# Shaping a helical minibinder against a DUF5615 protein

A protein surface that mixes charged, aromatic and aliphatic side chains poses a chemical trade-off. Covering its greasy parts releases water, but any polar group buried along the way needs a new partner. Here the surface belongs to a DUF5615 domain-containing protein from the Patescibacteria group, and the binder is a 69-residue helical miniprotein.

Target sequence: MPSKKIRLKLYADENFPLTSVKYLRSLGVSIIHAYSKSYIQKSDSFHLKISKSLNRALITRDRDFTYNWTSLKDHPGIILISPGSQTSDSVNQVYNKAFKKLTPIFVSGSLVMITRDKIIRNKEGIIEDYFLK

Starting binder: MSAEEAVERVREALETSGLDGERALFGYARFQYHVALEDWRNEGRSDEEAEAVYERMLEEVREVLERRR

In silico complex, binder last:
Amino acid sequence: MPSKKIRLKLYADENFPLTSVKYLRSLGVSIIHAYSKSYIQKSDSFHLKISKSLNRALITRDRDFTYNWTSLKDHPGIILISPGSQTSDSVNQVYNKAFKKLTPIFVSGSLVMITRDKIIRNKEGIIEDYFLK
Amino acid sequence: MSAEEAVERVREALETSGLDGERALFGYARFQYHVALEDWRNEGRSDEEAEAVYERMLEEVREVLERRR
Repeated sequence: MPSKKIRLKLYADENFPLTSVKYLRSLGVSIIHAYSKSYIQKSDSFHLKISKSLNRALITRDRDFTYNWTSLKDHPGIILISPGSQTSDSVNQVYNKAFKKLTPIFVSGSLVMITRDKIIRNKEGIIEDYFLK
Repeated sequence: MSAEEAVERVREALETSGLDGERALFGYARFQYHVALEDWRNEGRSDEEAEAVYERMLEEVREVLERRR
């Protein structure tokens, strides 16, 4: 149920579940999926470039974004969903638990990993943990 | 992913990245620890194994800092 007028805008890579895209849209979240852009090639830098040009945070399940460190100073941010299980239900549950924390201000310039029990934010090397439940 | 793979990814990123400063380097290692920990929990592996890998990642950071002096 959408409860706020200002919401984080998202760009999802092709590995992010389409059923989760539909779920997030039902909550009022503005989200663009890579398949709707007739995506041909997928690399970490491609997704980062596109999400930045769209002024949208990148939402992904691909942990490779954690290994190719690049400053996100002027980027809307990255949300990495890592619930253990790769099902759309697990993604939806974890996002829903984290929803109130995922504001544009919180995510901007940051890599935000959401696990089954934590939100871990890395903003230019400053790590902050927030427990879920 | 294997413990050796996780450490190697950290080593390469530290050597090729534009990361600057002690805080950023240690923050990166801590973040990679959390990624590795989630994998090991999903595979039923021990937290002790994850902590050992974290210590190895911290040593890679210390070596980079020593080389940059």

All structures and binding effects here are computed, and none is measured. Every change is made to the binder, on the running best. The first running best is the starting design, which the model cannot place reliably on the target.

## 1. Glu38Asp and Arg41Phe

These helix 2 changes shorten an acid and swap a positive charge for a ring, at positions with no established contacts. With both in place, the target is predicted to be engaged worse than by the running best. The mutant also lacks a reliable placement, so the cause is unclear, and it is dropped.

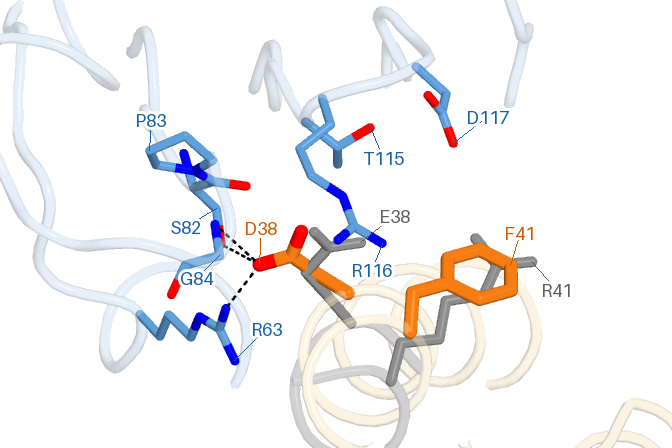
Glu38Asp and Arg41Phe with target Arg63, Ser82 and Asp117; close-ups show old side chains in gray, new ones in orange and target residues in blue. Each close-up shows one of several predicted models, with close polar atoms joined by dashes; only those that persist from model to model count as bonds in the text.

## 2. Met1Gln

The flexible N-terminal residue, which has no known partner, becomes polar. Following Met1Gln, the binder is expected to bind about as strongly as before. No defined interface appears, and Met1 stays.

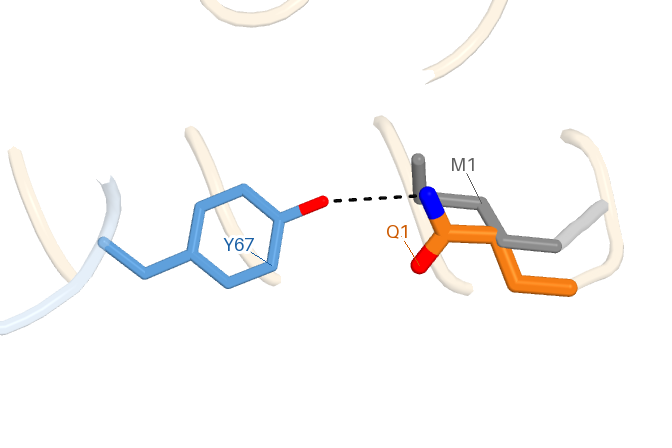
Met1Gln with target Tyr67.

## 3. Tyr28Ser

This mutant replaces a helix 2 ring of unknown contacts with a small hydroxyl side chain. Predicted call: essentially no effect on binding. Placement remains uncertain, and the ring seems to contribute little here. The running best is unchanged.

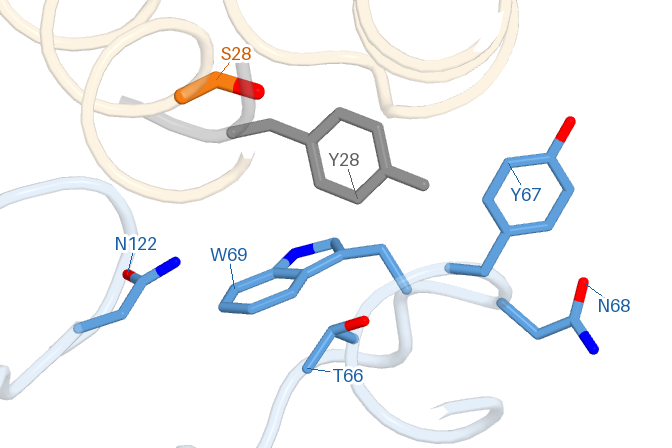
Tyr28Ser with target Thr66, Tyr67 and Trp69.

## 4. Gly27Asp and Glu38Ser

Helix 2 gains an acid at one position and loses one at another, neither with a known partner. As a result, predicted affinity is neither appreciably gained nor lost. Moving the charge does not settle the binder, and neither change is kept.

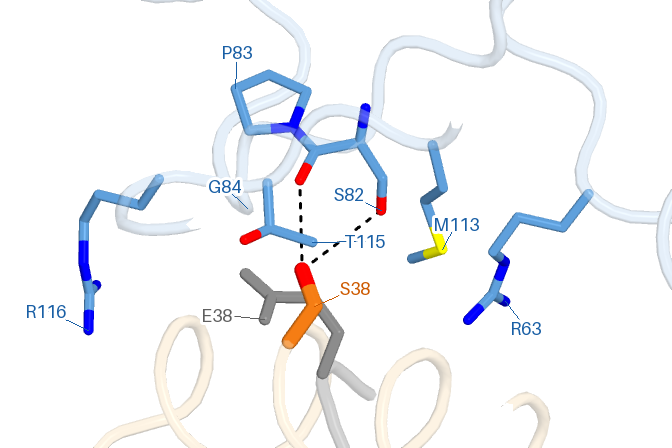
Glu38Ser with target Arg63, Ser82 and Thr115.

## 5. Phe31Gly

Phe31, so far without assigned contacts, loses its whole side chain in helix 2. From what the model says, this likely diminishes binding. There is no trustworthy complex to inspect, but glycine removes hydrophobic surface and tends to loosen helices, and either could matter. Phe31 stays.

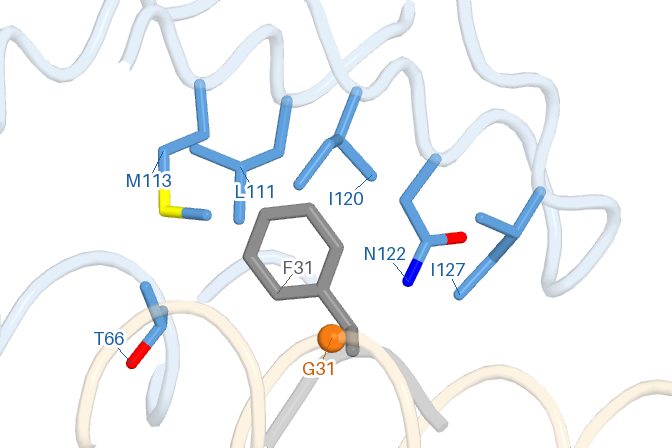
Phe31Gly with target Leu111, Met113, Ile120 and Ile127.

## 6. Arg9Lys and His34Gly

Helix 1 trades one positive residue for another while helix 2 loses an imidazole; neither has a defined partner. Given these changes, predicted binding drops. The binder remains unplaced. Another mid-helix glycine is a plausible cost, though the pair is not separated, and both are discarded.

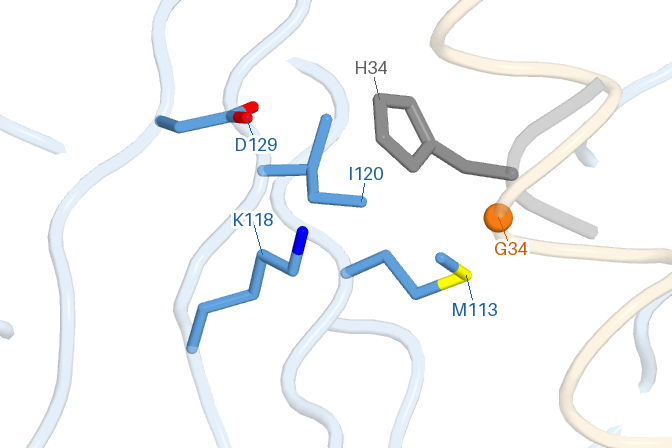
His34Gly with target Met113, Ile120 and Asp129.

## 7. Asp39Glu

A helix 2 acid with no established contact grows by one methylene. With Asp39Glu in place, the target is predicted to be engaged about as well as by the running best. The extra reach yields no dependable contact, and the change is set aside.

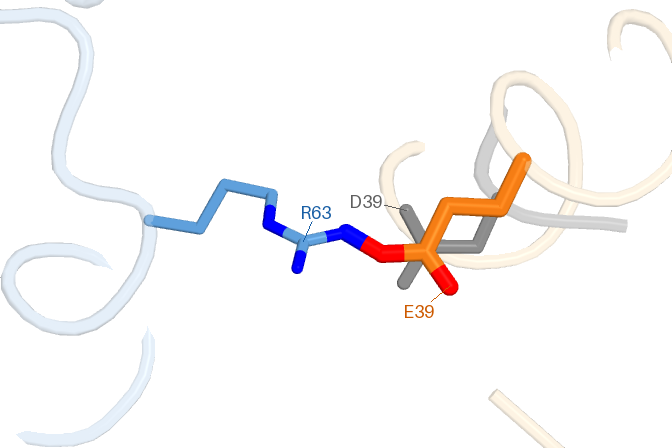
Asp39Glu with target Arg63.

## 8. Leu19Phe, Arg23Leu and Phe31Tyr

The loop before helix 2 gains a ring, and the helix loses a charge and gains a hydroxyl, all at positions with unresolved contacts. Following these changes, the binder is expected to bind more weakly. Without a credible arrangement, none can be singled out, and none is kept.

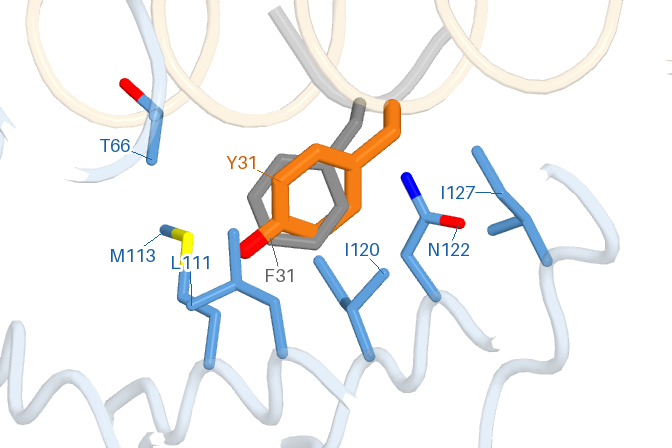
Phe31Tyr with target Thr66, Leu111 and Ile120.

## 9. Arg9Lys and Gln32Met

This mutant pairs lysine in helix 1 with an amide-to-thioether swap in helix 2, where neither original residue has a known partner. Predicted call: binding is about unchanged. The added hydrophobicity brings no defined interface, and the running best stands.

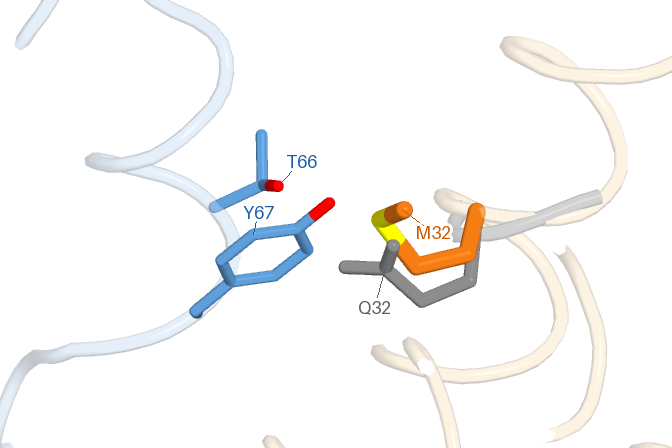
Gln32Met with target Thr66 and Tyr67.

## 10. Ala13Glu and Arg30Phe

Helix 1 gains an acid and helix 2 trades a base for a ring, again with no contacts to go on. As a result, predicted affinity is lost. The net charge becomes more negative, but the uncertain placement offers no explanation. Both changes are dropped.

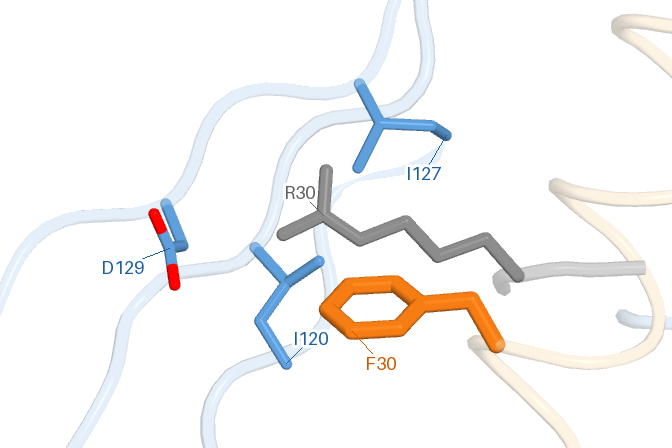
Arg30Phe with target Ile120, Ile127 and Asp129.

## 11. Gln32Trp

Gln32, still unassigned in helix 2, becomes a bulky indole. The model suggests that this likely diminishes binding. No reliable contacts emerge. Since methionine appears tolerated in mutant 9, size or shape may matter more than losing the amide. Gln32 stays.

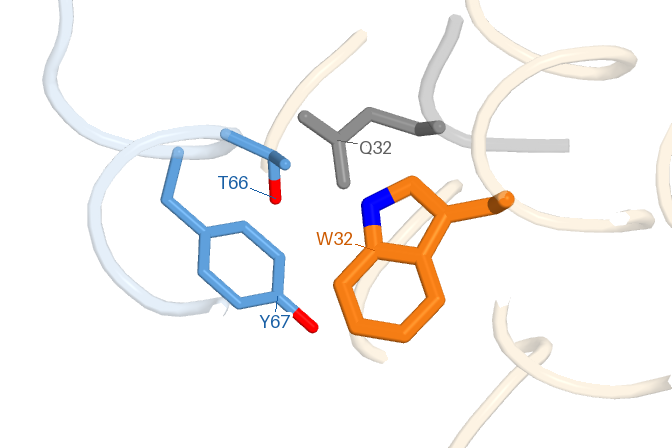
Gln32Trp with target Thr66 and Tyr67.

## 12. Arg23Lys

Arg23, early in helix 2 and without a known partner, becomes a different positive residue. Given Arg23Lys, predicted binding stays roughly level. The lysine grazes target Gly125 and Ile126, probably too lightly to help, and is not adopted.

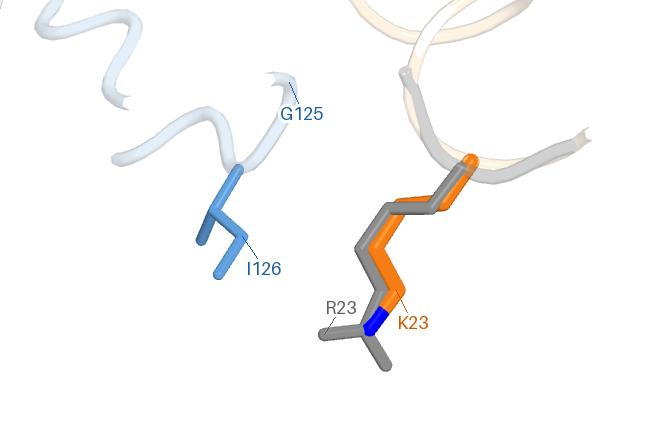
Arg23Lys with target Gly125 and Ile126.

## 13. Tyr28His and Phe31Leu

Both of these helix 2 aromatics, whose contacts are undefined, become smaller. With the pair in place, the target is predicted to be engaged about as well as by the running best. Placement is still doubtful, but leucine may preserve hydrophobic bulk that glycine cannot. Neither change is kept.

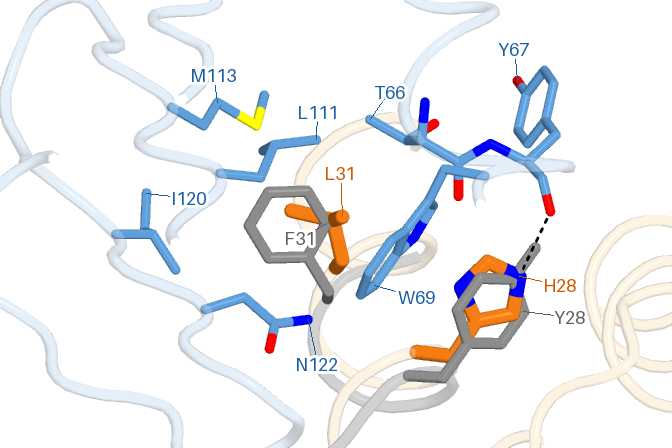
Phe31Leu and Tyr28His with target Tyr67, Trp69, Met113 and Ile120.

## 14. Tyr28Glu, Phe31Leu and Glu38Lys

Helix 2 gains an acid, loses its aromatic at 31 and reverses a charge, all at positions lacking firm contacts. Following these changes, the binder is expected to bind more weakly. It remains unplaced. Leucine appears tolerated in mutant 13, which points tentatively to the charge changes. The mutant is discarded.

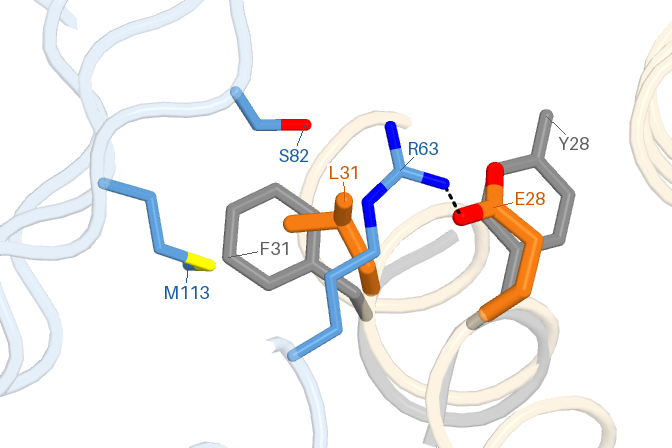
Phe31Leu and Tyr28Glu with target Arg63, Ser82 and Met113, the old binder laid onto the new pose.

## 15. His34Tyr and Glu38Asp

This mutant enlarges a ring and shortens an acid one turn apart on helix 2, neither previously with a defined partner. Predicted call: enhances binding.

The binder now has a credible position. Tyr34 rests against target Ile120, Ile127 and Asp129, and hydrogen-bonds to that aspartate. Asp38 forms a salt bridge with target Arg63, hydrogen-bonds to Ser82 and packs against Met113 and Thr115. A ring on hydrophobic strand residues and an acid in a polar niche plausibly anchor the helix together. Asp38 also appears in the unsuccessful mutant 1, so context matters and neither change earns sole credit. This becomes the running best.

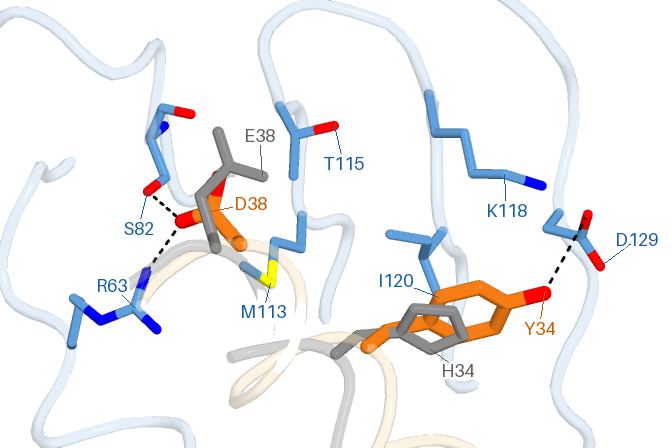
Glu38Asp and His34Tyr with target Arg63, Ser82, Ile120 and Asp129.

## 16. Arg23Val, Asp38Glu and Arg41Lys

In helix 2, Arg23 leans on target Ile126, Asp38 engages target Arg63, Ser82, Met113 and Thr115, and Arg41 pairs with target Asp117. As a result of replacing them, predicted affinity is lost. The reliable placement disappears too. Both charges at 38 and 41 survive, so altered reach may spoil the salt bridges, although Val23 could also be responsible. Mutant 15 remains the running best.

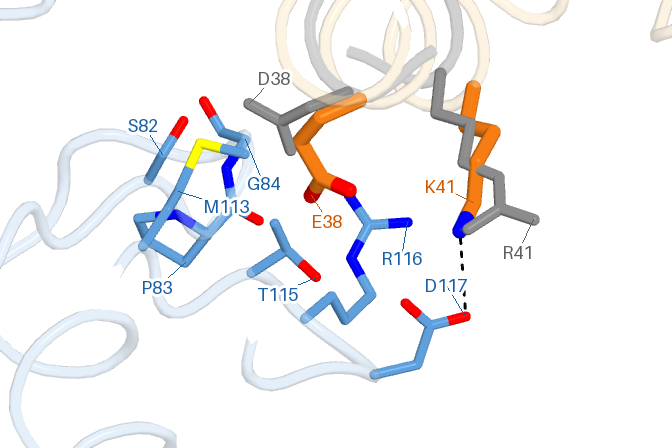
Asp38Glu and Arg41Lys with target Ser82, Thr115 and Asp117.

## 17. Tyr28Glu and Asp39Glu

On helix 2, Tyr28 only brushes target Thr66 and Tyr67, and Asp39 just reaches target Arg63. From what the model says, making both glutamate likely enhances binding.

Glu28 hydrogen-bonds to target Asn122, while Glu39 remains at the fringe of Arg63. Binder Leu19 gains contact with target Glu124, and the salt bridge from Arg41 to target Asp117 is lost. Trading an underused ring for a polar contact may help. Both changes appear earlier without benefit, so their value may depend on an already positioned helix. Both are carried forward.

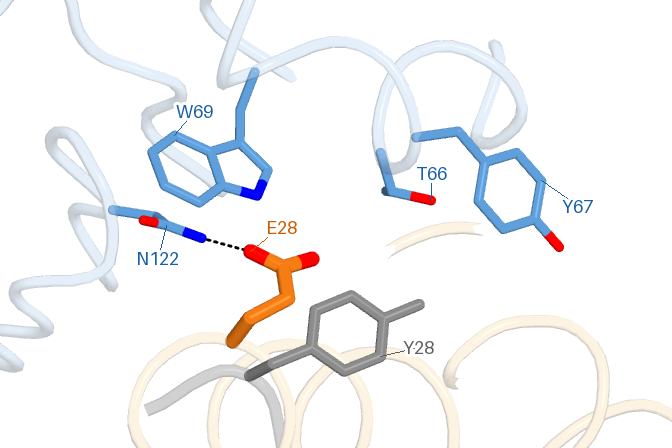
Tyr28Glu with target Thr66, Tyr67, Trp69 and Asn122.

## 18. Gly18Asp

Gly18 lies in the loop between helices 1 and 2 and makes no lasting target contact. Given Gly18Asp, predicted binding rises. The aspartate sits near target Glu124, a like charge, so its own contacts do not explain the gain. Binder Ala24 now packs against target Gly125, which suggests that a less flexible loop may seat the helix differently. Asp18 joins the running best.

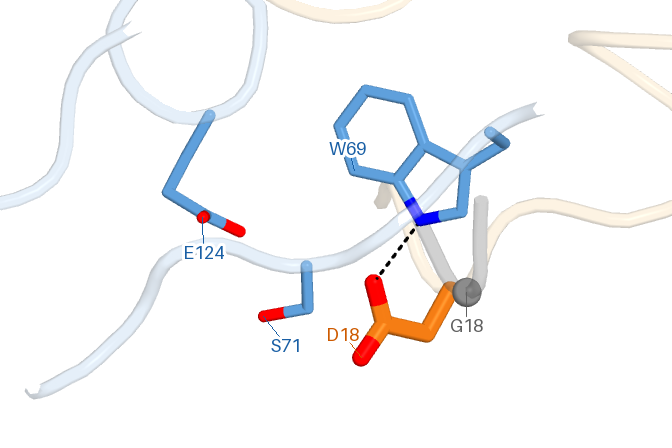
Gly18Asp with target Trp69, Ser71 and Glu124.

## 19. Arg9Lys, Gly27Ala and Ala36Ile

Arg9 in helix 1 packs against and hydrogen-bonds to target Tyr67. In helix 2, Gly27 skims target Gly125 and Ile127, and Ala36 has no persistent contact. With these changes in place, the target is predicted to be engaged better than by the running best.

Lys9 keeps the Tyr67 packing and forms a salt bridge with target Asp64. Ala27 packs against target Gly125 and Ile127, and Ile36 lightly touches Tyr67. Binder Val10 and Leu14 now meet target Trp69, and Ala13 meets Tyr67. Meanwhile, binder Leu19, Ala24 and Glu28 lose their contacts with target Glu124, Gly125 and Asn122, respectively. The gain plausibly comes from helix 1 settling onto the target's aromatics, with alanine perhaps steadying helix 2. No change is isolated, and all are kept.

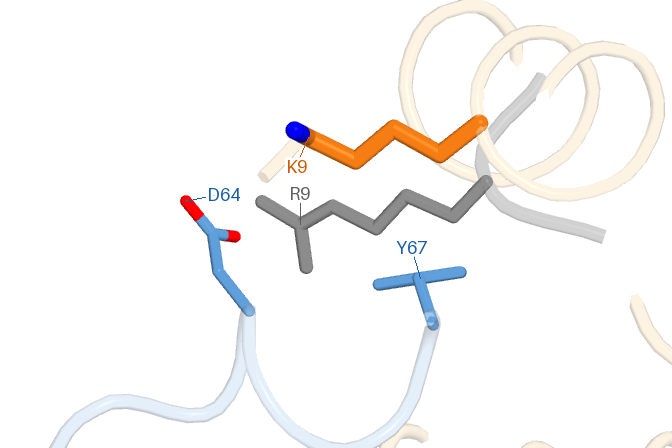
Arg9Lys with target Asp64 and Tyr67, the old binder laid onto the new pose.

## The best design

Mutant 19 is best overall, with a confidently modelled interface and far better predicted binding than the start. It carries Arg9Lys, Gly18Asp, Gly27Ala, Tyr28Glu, His34Tyr, Ala36Ile, Glu38Asp and Asp39Glu.

Final binder: MSAEEAVEKVREALETSDLDGERALFAEARFQYYVILDEWRNEGRSDEEAEAVYERMLEEVREVLERRR

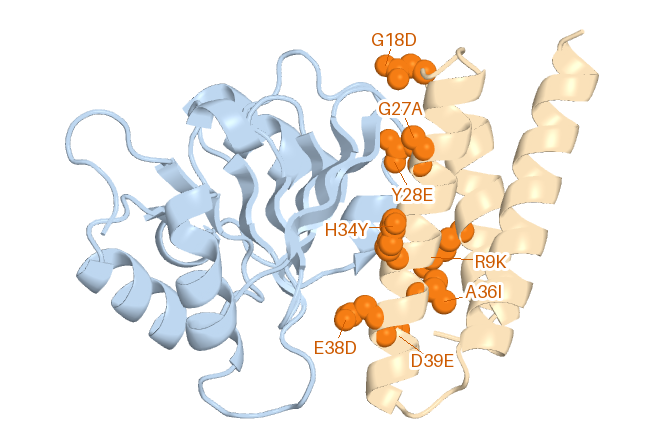
The final complex, with the target pale blue, the binder pale orange and side chains that differ from the start as orange spheres.

## What this target wants

The predictions favor a hydrophobic center on helix 2. Binder Phe31 covers a patch including target Leu111, Met113, Ile120 and Ile127, flanked by small Ala27, aromatic Tyr34 and aliphatic Val35. Target Tyr67 and Trp69 offer another packing surface: binder Val10 and Ala13 meet both, while Leu14, Leu19, Leu25, Glu28 and Val61 gather around the tryptophan.

Around these patches, the models favor matched polar groups: a short acid at binder position 38 for target Arg63 and Ser82, lysine at 9 for target Asp64, and glutamine at 32 for target Thr66 and Tyr67. Binder Ser17 and Asp18 hydrogen-bond to the target backbone at Trp69 and Ser71, and binder Asn42 to target Arg116. Most of these roles are inferred from the final structure rather than tested singly.

The predictions argue against glycine at 31 and tryptophan at 32. Less certainly, because the changes come in groups, they also disfavor glycine at 34 and a longer or positive side chain at 38.